The surface this nanobody covers is made of β-strands and nearby loops, where leucines and tyrosines mix with polar and acidic side chains. It belongs to a DUF1934 domain-containing protein from Ligilactobacillus faecis. All structures and binding changes described here come from computation, with no laboratory measurement.

Target sequence: MVVKAQEVTITLKTIQTQANDVEEYDLETKGELFQKGETLYLRYEEELEGQTVKTTFKIKDEQLLLTRRERALSSSLDLRPGQLTTTRYQTQYGALYLEVNCLKYTFKRVDEKTGQLKATYELSNGQEILGKYKLRLQFKA

Starting nanobody: DVQLQESGGGLVQAGGSLRLSCAASGSILSFLMTGWWRQAPGKEREFVARIAVNGDISLADSVKGRFTISIDSAENTLALQMNRLKPEDTAVYYCFAFRWRMYWGQGTQVTVSS

A model of the two together, with the target as the first chain:
Amino acid sequence: MVVKAQEVTITLKTIQTQANDVEEYDLETKGELFQKGETLYLRYEEELEGQTVKTTFKIKDEQLLLTRRERALSSSLDLRPGQLTTTRYQTQYGALYLEVNCLKYTFKRVDEKTGQLKATYELSNGQEILGKYKLRLQFKA
Amino acid sequence: DVQLQESGGGLVQAGGSLRLSCAASGSILSFLMTGWWRQAPGKEREFVARIAVNGDISLADSVKGRFTISIDSAENTLALQMNRLKPEDTAVYYCFAFRWRMYWGQGTQVTVSS
Repeated sequence: MVVKAQEVTITLKTIQTQANDVEEYDLETKGELFQKGETLYLRYEEELEGQTVKTTFKIKDEQLLLTRRERALSSSLDLRPGQLTTTRYQTQYGALYLEVNCLKYTFKRVDEKTGQLKATYELSNGQEILGKYKLRLQFKA
Repeated sequence: DVQLQESGGGLVQAGGSLRLSCAASGSILSFLMTGWWRQAPGKEREFVARIAVNGDISLADSVKGRFTISIDSAENTLALQMNRLKPEDTAVYYCFAFRWRMYWGQGTQVTVSS
């Protein structure tokens, strides 16, 4: 199989609303794009609160799985439009589960090396909404 | 940048109560876990209590039934209610918050006299 990782430029914008606070996170970095079967993978590193985090997007038409891994914490976020799912945080203090409500997810691919995804989702503890997120990611070679 | 500030420490007689509070510079609910550790003179820092953002609570065996941990989202504070205090509870109490890294407060002294 000749499918190999392709270097791409990644542009990410995330708007987080939490209670009375709105924060914007912007990133431009290099990453790896590759396809395995019907699933497209995008991997890159990012700095979150001074920690280097390895981030992977597993991209499908109707599902986005976002994993983040750092030495003390790993998380998986399962976004399926119109469905309530559970995100899992594995920490050195045990596992923690939150509910995820994916309000919107779209993925559009211009060609094999260029695409855009958007997602809108909420995290909750079953009683309160902890945060609302709007995410836009673009990649291109 | 996250900053944590403890308050509520002091001197109390055995059998008494104290309530510690911890304020964060951002939303307390933005952390996956928050809680308290303590360090008595000449001893290693030891776990006291932890509350996860999903409501799960863990307490050290030595404080179960006496201490209660809670988050007041309206006040944006973490609290530790300490009842039936014993001289063995004398320590510096540190608030912590955890997200991608651990954040610690400066500590507040609790002294329980016999």

Residues are numbered sequentially along each chain, without an antibody numbering scheme. Every replacement is in the nanobody, and each mutant is made from and compared with the current lead, initially the starting design.

## Position 30

The CDR1 replacement p.Ser30Leu leaves predicted affinity about the same. Serine only grazes target Gln18, whereas leucine rests against it, and binder Trp100 gains a backbone hydrogen bond to target Glu49. Polar glutamine probably offers little reward for extra hydrophobic bulk, and serine stays.

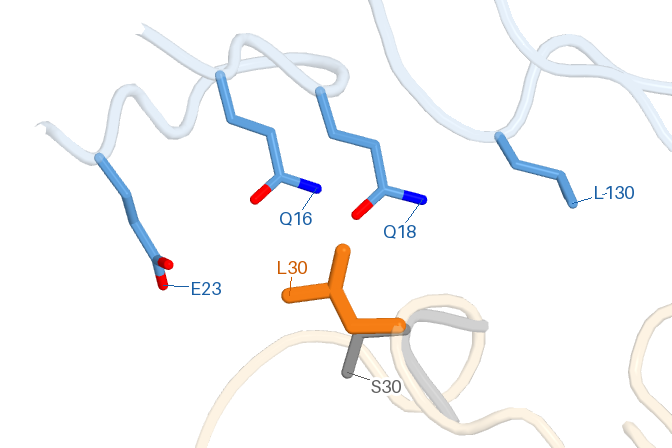
Replacement p.Ser30Leu near target Gln18, with the old side chain gray, the new one orange and target residues blue, as in all close-ups. Here and below, any dashes link polar atoms that lie close in one sampled model; some don't hold up in repeat predictions, and the text doesn't count them.

## Positions 98 and 100

Combining p.Phe98Ile and p.Trp100Gly in CDR3 is predicted to destabilize the complex severely. In the lead, Phe98 touches target Ala72, Leu73, Thr91 and Tyr93, while Trp100 lies against target Leu48, Glu49, Val53, Arg68, Glu70 and Leu73. The mutant cannot be placed reliably. Lost aromatic surface is a plausible cause, though the two effects cannot be separated.

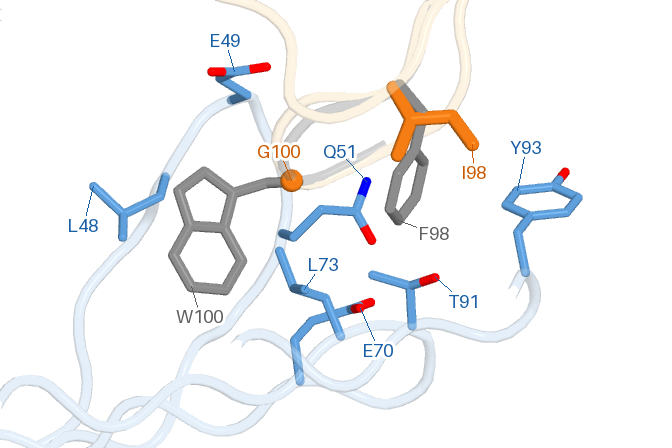
Replacements p.Phe98Ile and p.Trp100Gly laid onto the lead's pose, near target Glu49, Leu73 and Tyr93.

## Position 103

With p.Tyr103Thr in CDR3, predicted affinity is far lower. The tyrosine leans on target Glu49 and hydrogen-bonds to it, but the mutant has no dependable binding geometry. Threonine's β-branched shape may suit this part of the loop poorly.

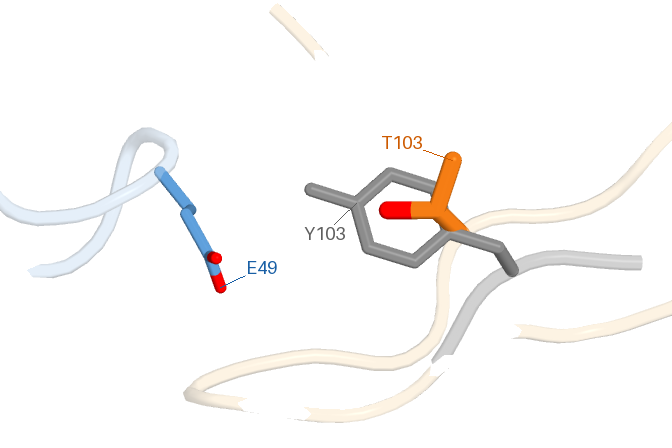
Replacement p.Tyr103Thr beside target Glu49.

## Position 99

The CDR3 mutant p.Arg99Lys performs much like the lead in silico. Arginine forms a salt bridge with target Glu49, while lysine merely brushes Glu49 and Leu73. Binder Trp100 gains a backbone hydrogen bond to Glu49, which may compensate. The lead is unchanged.

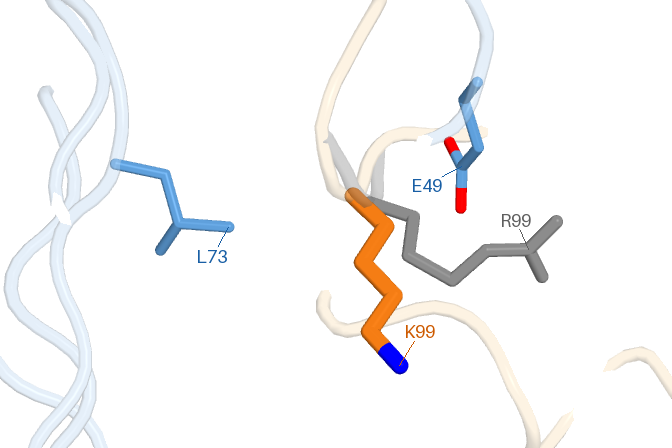
Replacement p.Arg99Lys with target Glu49 and Leu73.

## Positions 29, 33 and 101

The modelled interface deteriorates sharply with p.Leu29Phe, p.Met33Leu and p.Arg101Met. The original residues, the first two in CDR1 and the last in CDR3, contact target Leu130, Tyr93 and Gln51, respectively. Two hydrophobic side chains change shape and a positive charge disappears, but without a trustworthy model none can be singled out.

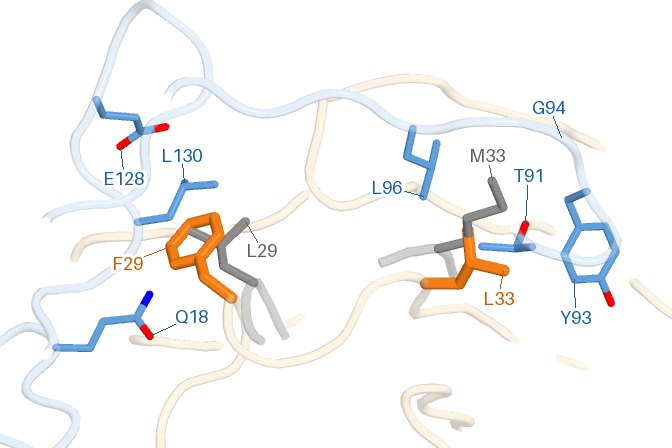
Replacements p.Leu29Phe and p.Met33Leu near target Tyr93 and Leu130.

## Position 53

In CDR2, p.Val53Glu underperforms by a wide margin in silico. Binder Val53 nestles against target Leu98 and Leu130 and makes a backbone hydrogen bond to Asn125. The mutant's placement is uncertain, but a polar, charged group would be expected to fit badly between leucines.

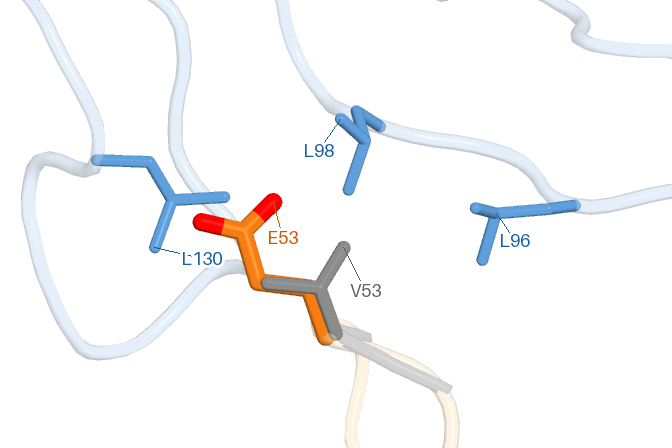
Replacement p.Val53Glu laid onto the lead's pose, beside target Leu98 and Leu130.

## Position 101

Predicted affinity is much lower for p.Arg101Tyr, which has no reliable docking arrangement. Arginine touches only target Gln51, so its direct contacts hardly explain the size of the loss. A flexible, positive side chain may suit the neighborhood of target Glu49 better than a rigid, neutral ring.

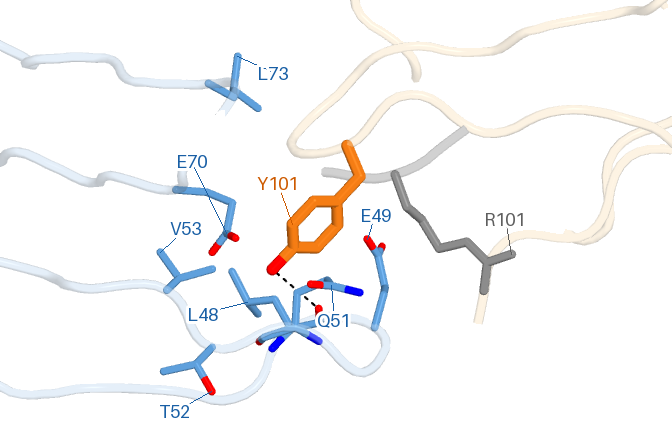
Replacement p.Arg101Tyr near target Glu49, Gln51 and Glu70.

## Positions 99, 101 and 103

Together, p.Arg99Lys, p.Arg101Tyr and p.Tyr103Phe are predicted to destabilize the complex. Phenylalanine lacks the hydroxyl that bonded to target Glu49, and the new arrangement is uncertain. Tyr101 is a likely contributor, being harmful alone where Lys99 is neutral. The contacts do not explain why this loss is milder than with Tyr101 alone.

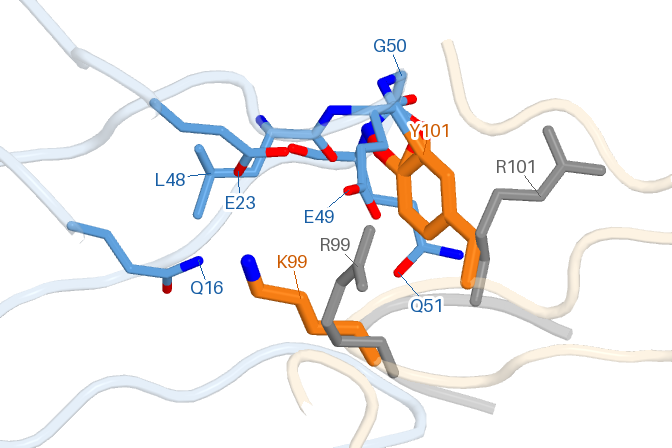
Replacements p.Arg99Lys and p.Arg101Tyr near target Glu23, Glu49 and Gln51.

## Positions 27, 29 and 98

The mutant carrying p.Ser27Ala, p.Leu29Ala and p.Phe98Trp falls far behind the lead in silico. In CDR1, Ser27 originally meets target Gln18 and Leu29 meets Leu130. Both shrink, while a larger ring must fit beside target Leu73 and Tyr93. Crowding is conceivable, but no credible pose emerges to show it.

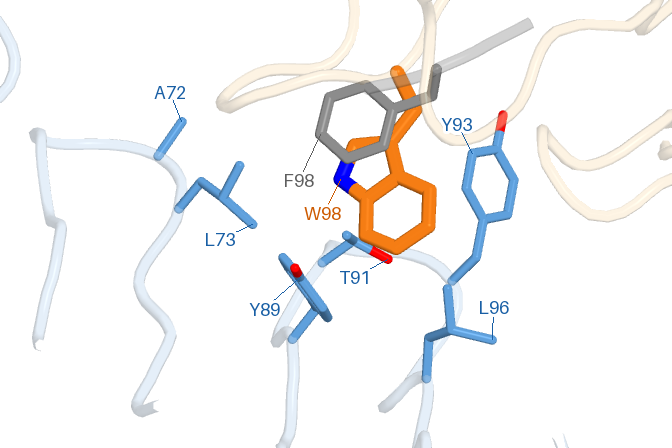
Replacement p.Phe98Trp among target Leu73, Tyr89, Thr91 and Tyr93.

## Position 101 again

With p.Arg101Lys, the modelled interface holds steady. Lysine keeps the contact with target Gln51 and preserves both charge and flexibility, which supports the idea that these properties matter here. Arginine remains in the lead.

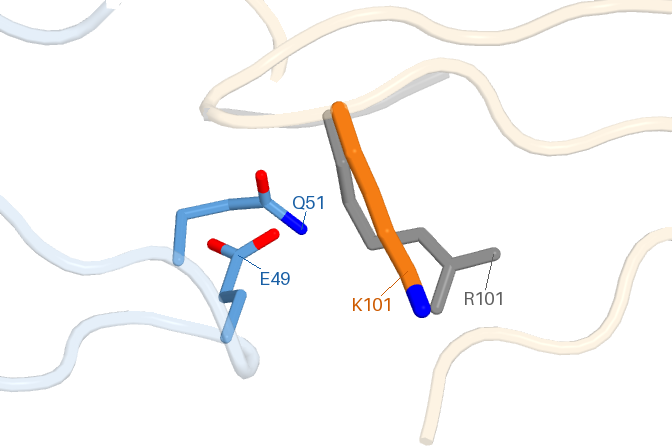
Replacement p.Arg101Lys with target Glu49 and Gln51.

## Positions 32, 54 and 98

Introducing p.Leu32Arg, p.Asn54His and p.Phe98Ile makes predicted affinity far lower. In the lead, CDR1 Leu32 sits among target Leu73, Tyr89 and Leu96, and CDR2 Asn54 also touches that Leu96. Burying arginine there would probably be costly. However, the mutant has no convincing pose, and Ile98 also appears in an earlier severe loss, so the cause is unresolved.

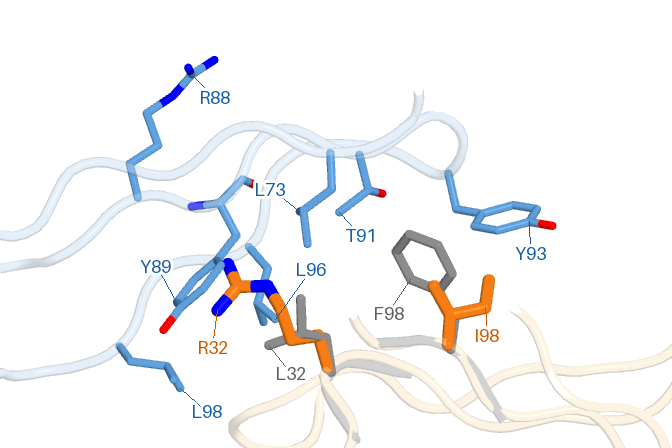
Replacements p.Leu32Arg and p.Phe98Ile laid onto the lead's pose, near target Leu73, Tyr89 and Leu96.

## Position 53 again

The modelled interface deteriorates greatly with p.Val53Ser, leaving the binder's placement in doubt. Serine is small and uncharged, so glutamate's size and charge cannot be the whole story at this position. Both replacements remove valine's nonpolar surface, which probably suits target Leu98 and Leu130.

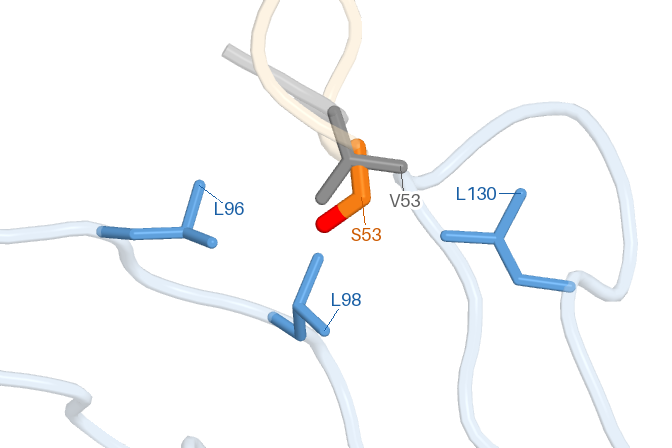
Replacement p.Val53Ser beside target Leu96, Leu98 and Leu130.

## Positions 98 and 103

The pair p.Phe98Met and p.Tyr103Asn has little net effect on predicted affinity and is not kept. Methionine retains target Thr91 and Tyr93 but loses Ala72 and Leu73, and asparagine only skims Glu49. Binder Leu29 gains contact with target Gln18, and Trp100 a backbone hydrogen bond to Glu49. Tyr103's hydrogen bond is thus dispensable here, so its loss alone may not explain the threonine result.

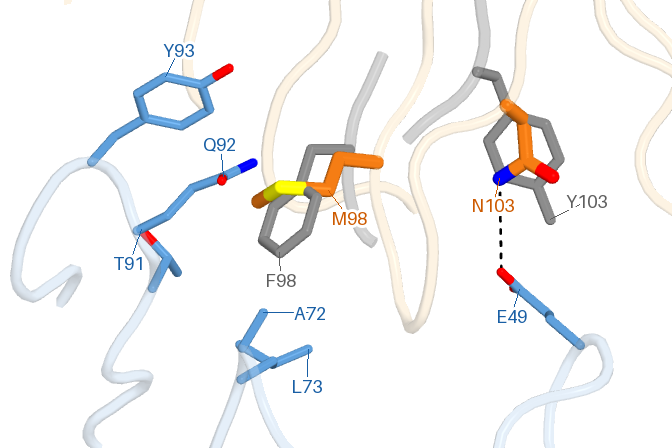
Replacements p.Phe98Met and p.Tyr103Asn near target Glu49, Thr91 and Tyr93.

## Position 99 again

In silico, p.Arg99Thr is about level with the lead, which stays in place. Threonine still touches target Glu49 but cannot form a salt bridge. Together with the lysine result, this suggests that the ion pair contributes little.

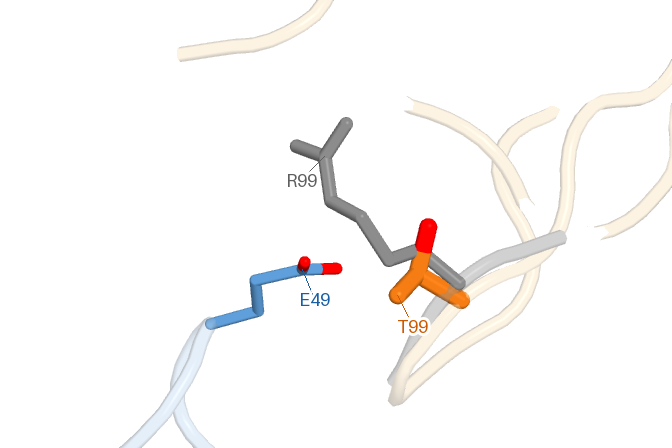
Replacement p.Arg99Thr beside target Glu49.

## Position 102

The CDR3 replacement p.Met102Asp is predicted to stabilize the complex. Methionine simply rests on target Tyr93, whereas aspartate hydrogen-bonds to it, and binder Phe96 now contacts the same tyrosine. A carboxylate is a good acceptor for a tyrosine hydroxyl, which may explain the gain. This mutant becomes the current lead.

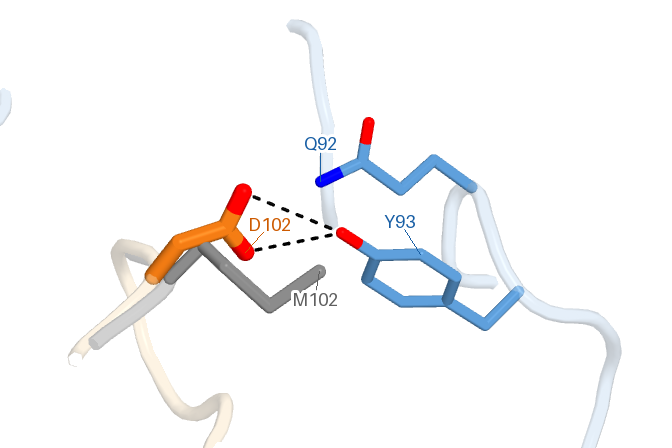
Replacement p.Met102Asp with target Gln92 and Tyr93.

## Positions 32, 33 and 52

Adding p.Leu32Phe, p.Met33Ile and p.Ala52Asn yields a mutant that outperforms the current lead in silico. Leu32 touches target Leu73 and Tyr89 in that lead. Phenylalanine gives up Leu73 but reaches Tyr89, Leu96, Leu98, Leu123 and Leu130. Ile33 keeps methionine's contacts with target Tyr93 and Leu96, while Asn52 in CDR2 remains peripheral, near target Ala95 and Leu96.

Elsewhere, binder Ser30 gains contact with target Gln18, Phe98 meets Tyr89, and Asn54 hydrogen-bonds to the backbone of Tyr97. Binder Leu29, Val53 and Arg99 lose their packing against target Leu130, Leu98 and Glu49, respectively. Fuller coverage of the leucine patch is an attractive explanation, but no replacement is tested alone. All three are carried forward.

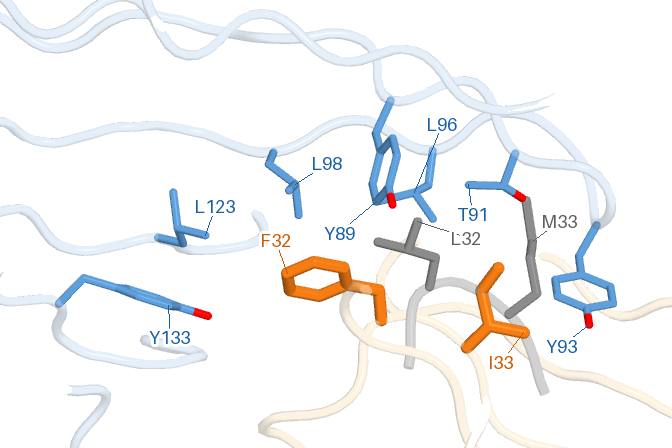
Replacements p.Leu32Phe and p.Met33Ile against target Tyr89, Tyr93, Leu96, Leu98 and Leu123.

## Positions 29 and 96

With p.Leu29Ser and p.Phe96Leu, the modelled interface improves. Binder Leu29 now lies against target Glu128, an awkward partner for a hydrophobic group, and serine only grazes Glu128 and Leu130. At the base of CDR3, leucine maintains phenylalanine's contact with target Tyr93. Binder Ser30 gains target Leu130 and framework Trp37 reaches Tyr93, while Ser27 leaves Gln18. The smaller side chains may let their neighbors settle closer, though the credit cannot be divided. Both are kept.

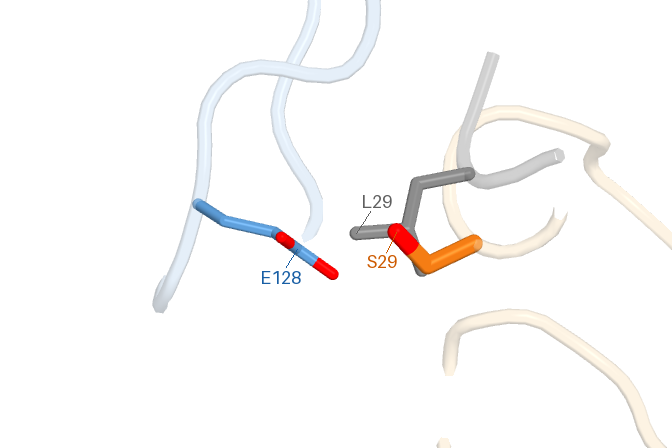
Replacement p.Leu29Ser beside target Glu128.

## What the target favors

The best design overall carries p.Leu29Ser, p.Leu32Phe, p.Met33Ile, p.Ala52Asn, p.Phe96Leu and p.Met102Asp. Its interface is confidently modelled, and its predicted affinity is far higher than at the start.

Final nanobody: DVQLQESGGGLVQAGGSLRLSCAASGSISSFFITGWWRQAPGKEREFVARINVNGDISLADSVKGRFTISIDSAENTLALQMNRLKPEDTAVYYCLAFRWRDYWGQGTQVTVSS

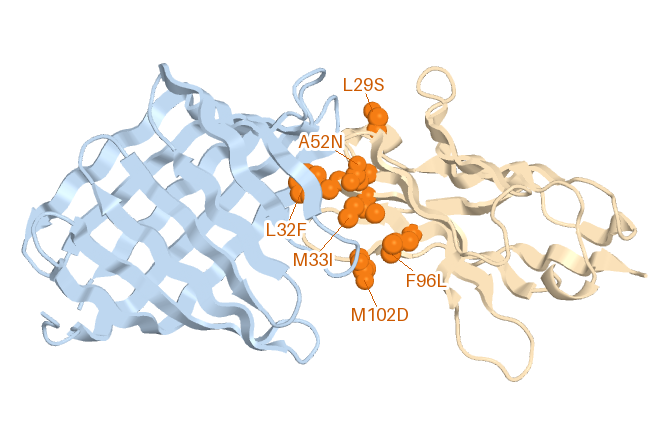
The final complex, with the target pale blue, the binder pale orange and side chains that differ from the start as orange spheres.

The predictions favor enclosing target Tyr93 with the binder's Ile33, Trp37, Arg50, Leu96 and Phe98, with aspartate at 102 supplying a hydrogen bond. They also favor nonpolar cover for the target's leucine patch, provided by Phe32 on Tyr89, Leu96, Leu98 and Leu130 and by Val53 on Leu130. Binder Val53 and Asn54 add hydrogen bonds to target Asn125 and Tyr97.

Part of CDR3 finishes with different partners. Trp100 contacts target Tyr89 and Leu123 and hydrogen-bonds to Tyr133, Arg99 engages Gln16 and Glu23, and Arg101 forms a salt bridge with Glu49. A flexible, positive residue appears preferable at 101, while positions 30 and 99 tolerate the replacements tried in the starting design.

The models argue against polar residues at binder position 53, tyrosine at 101 and threonine at 103. On weaker evidence from combined replacements, they also discourage a charge at 32 and stripping the aromatic rings from 98 and 100 together.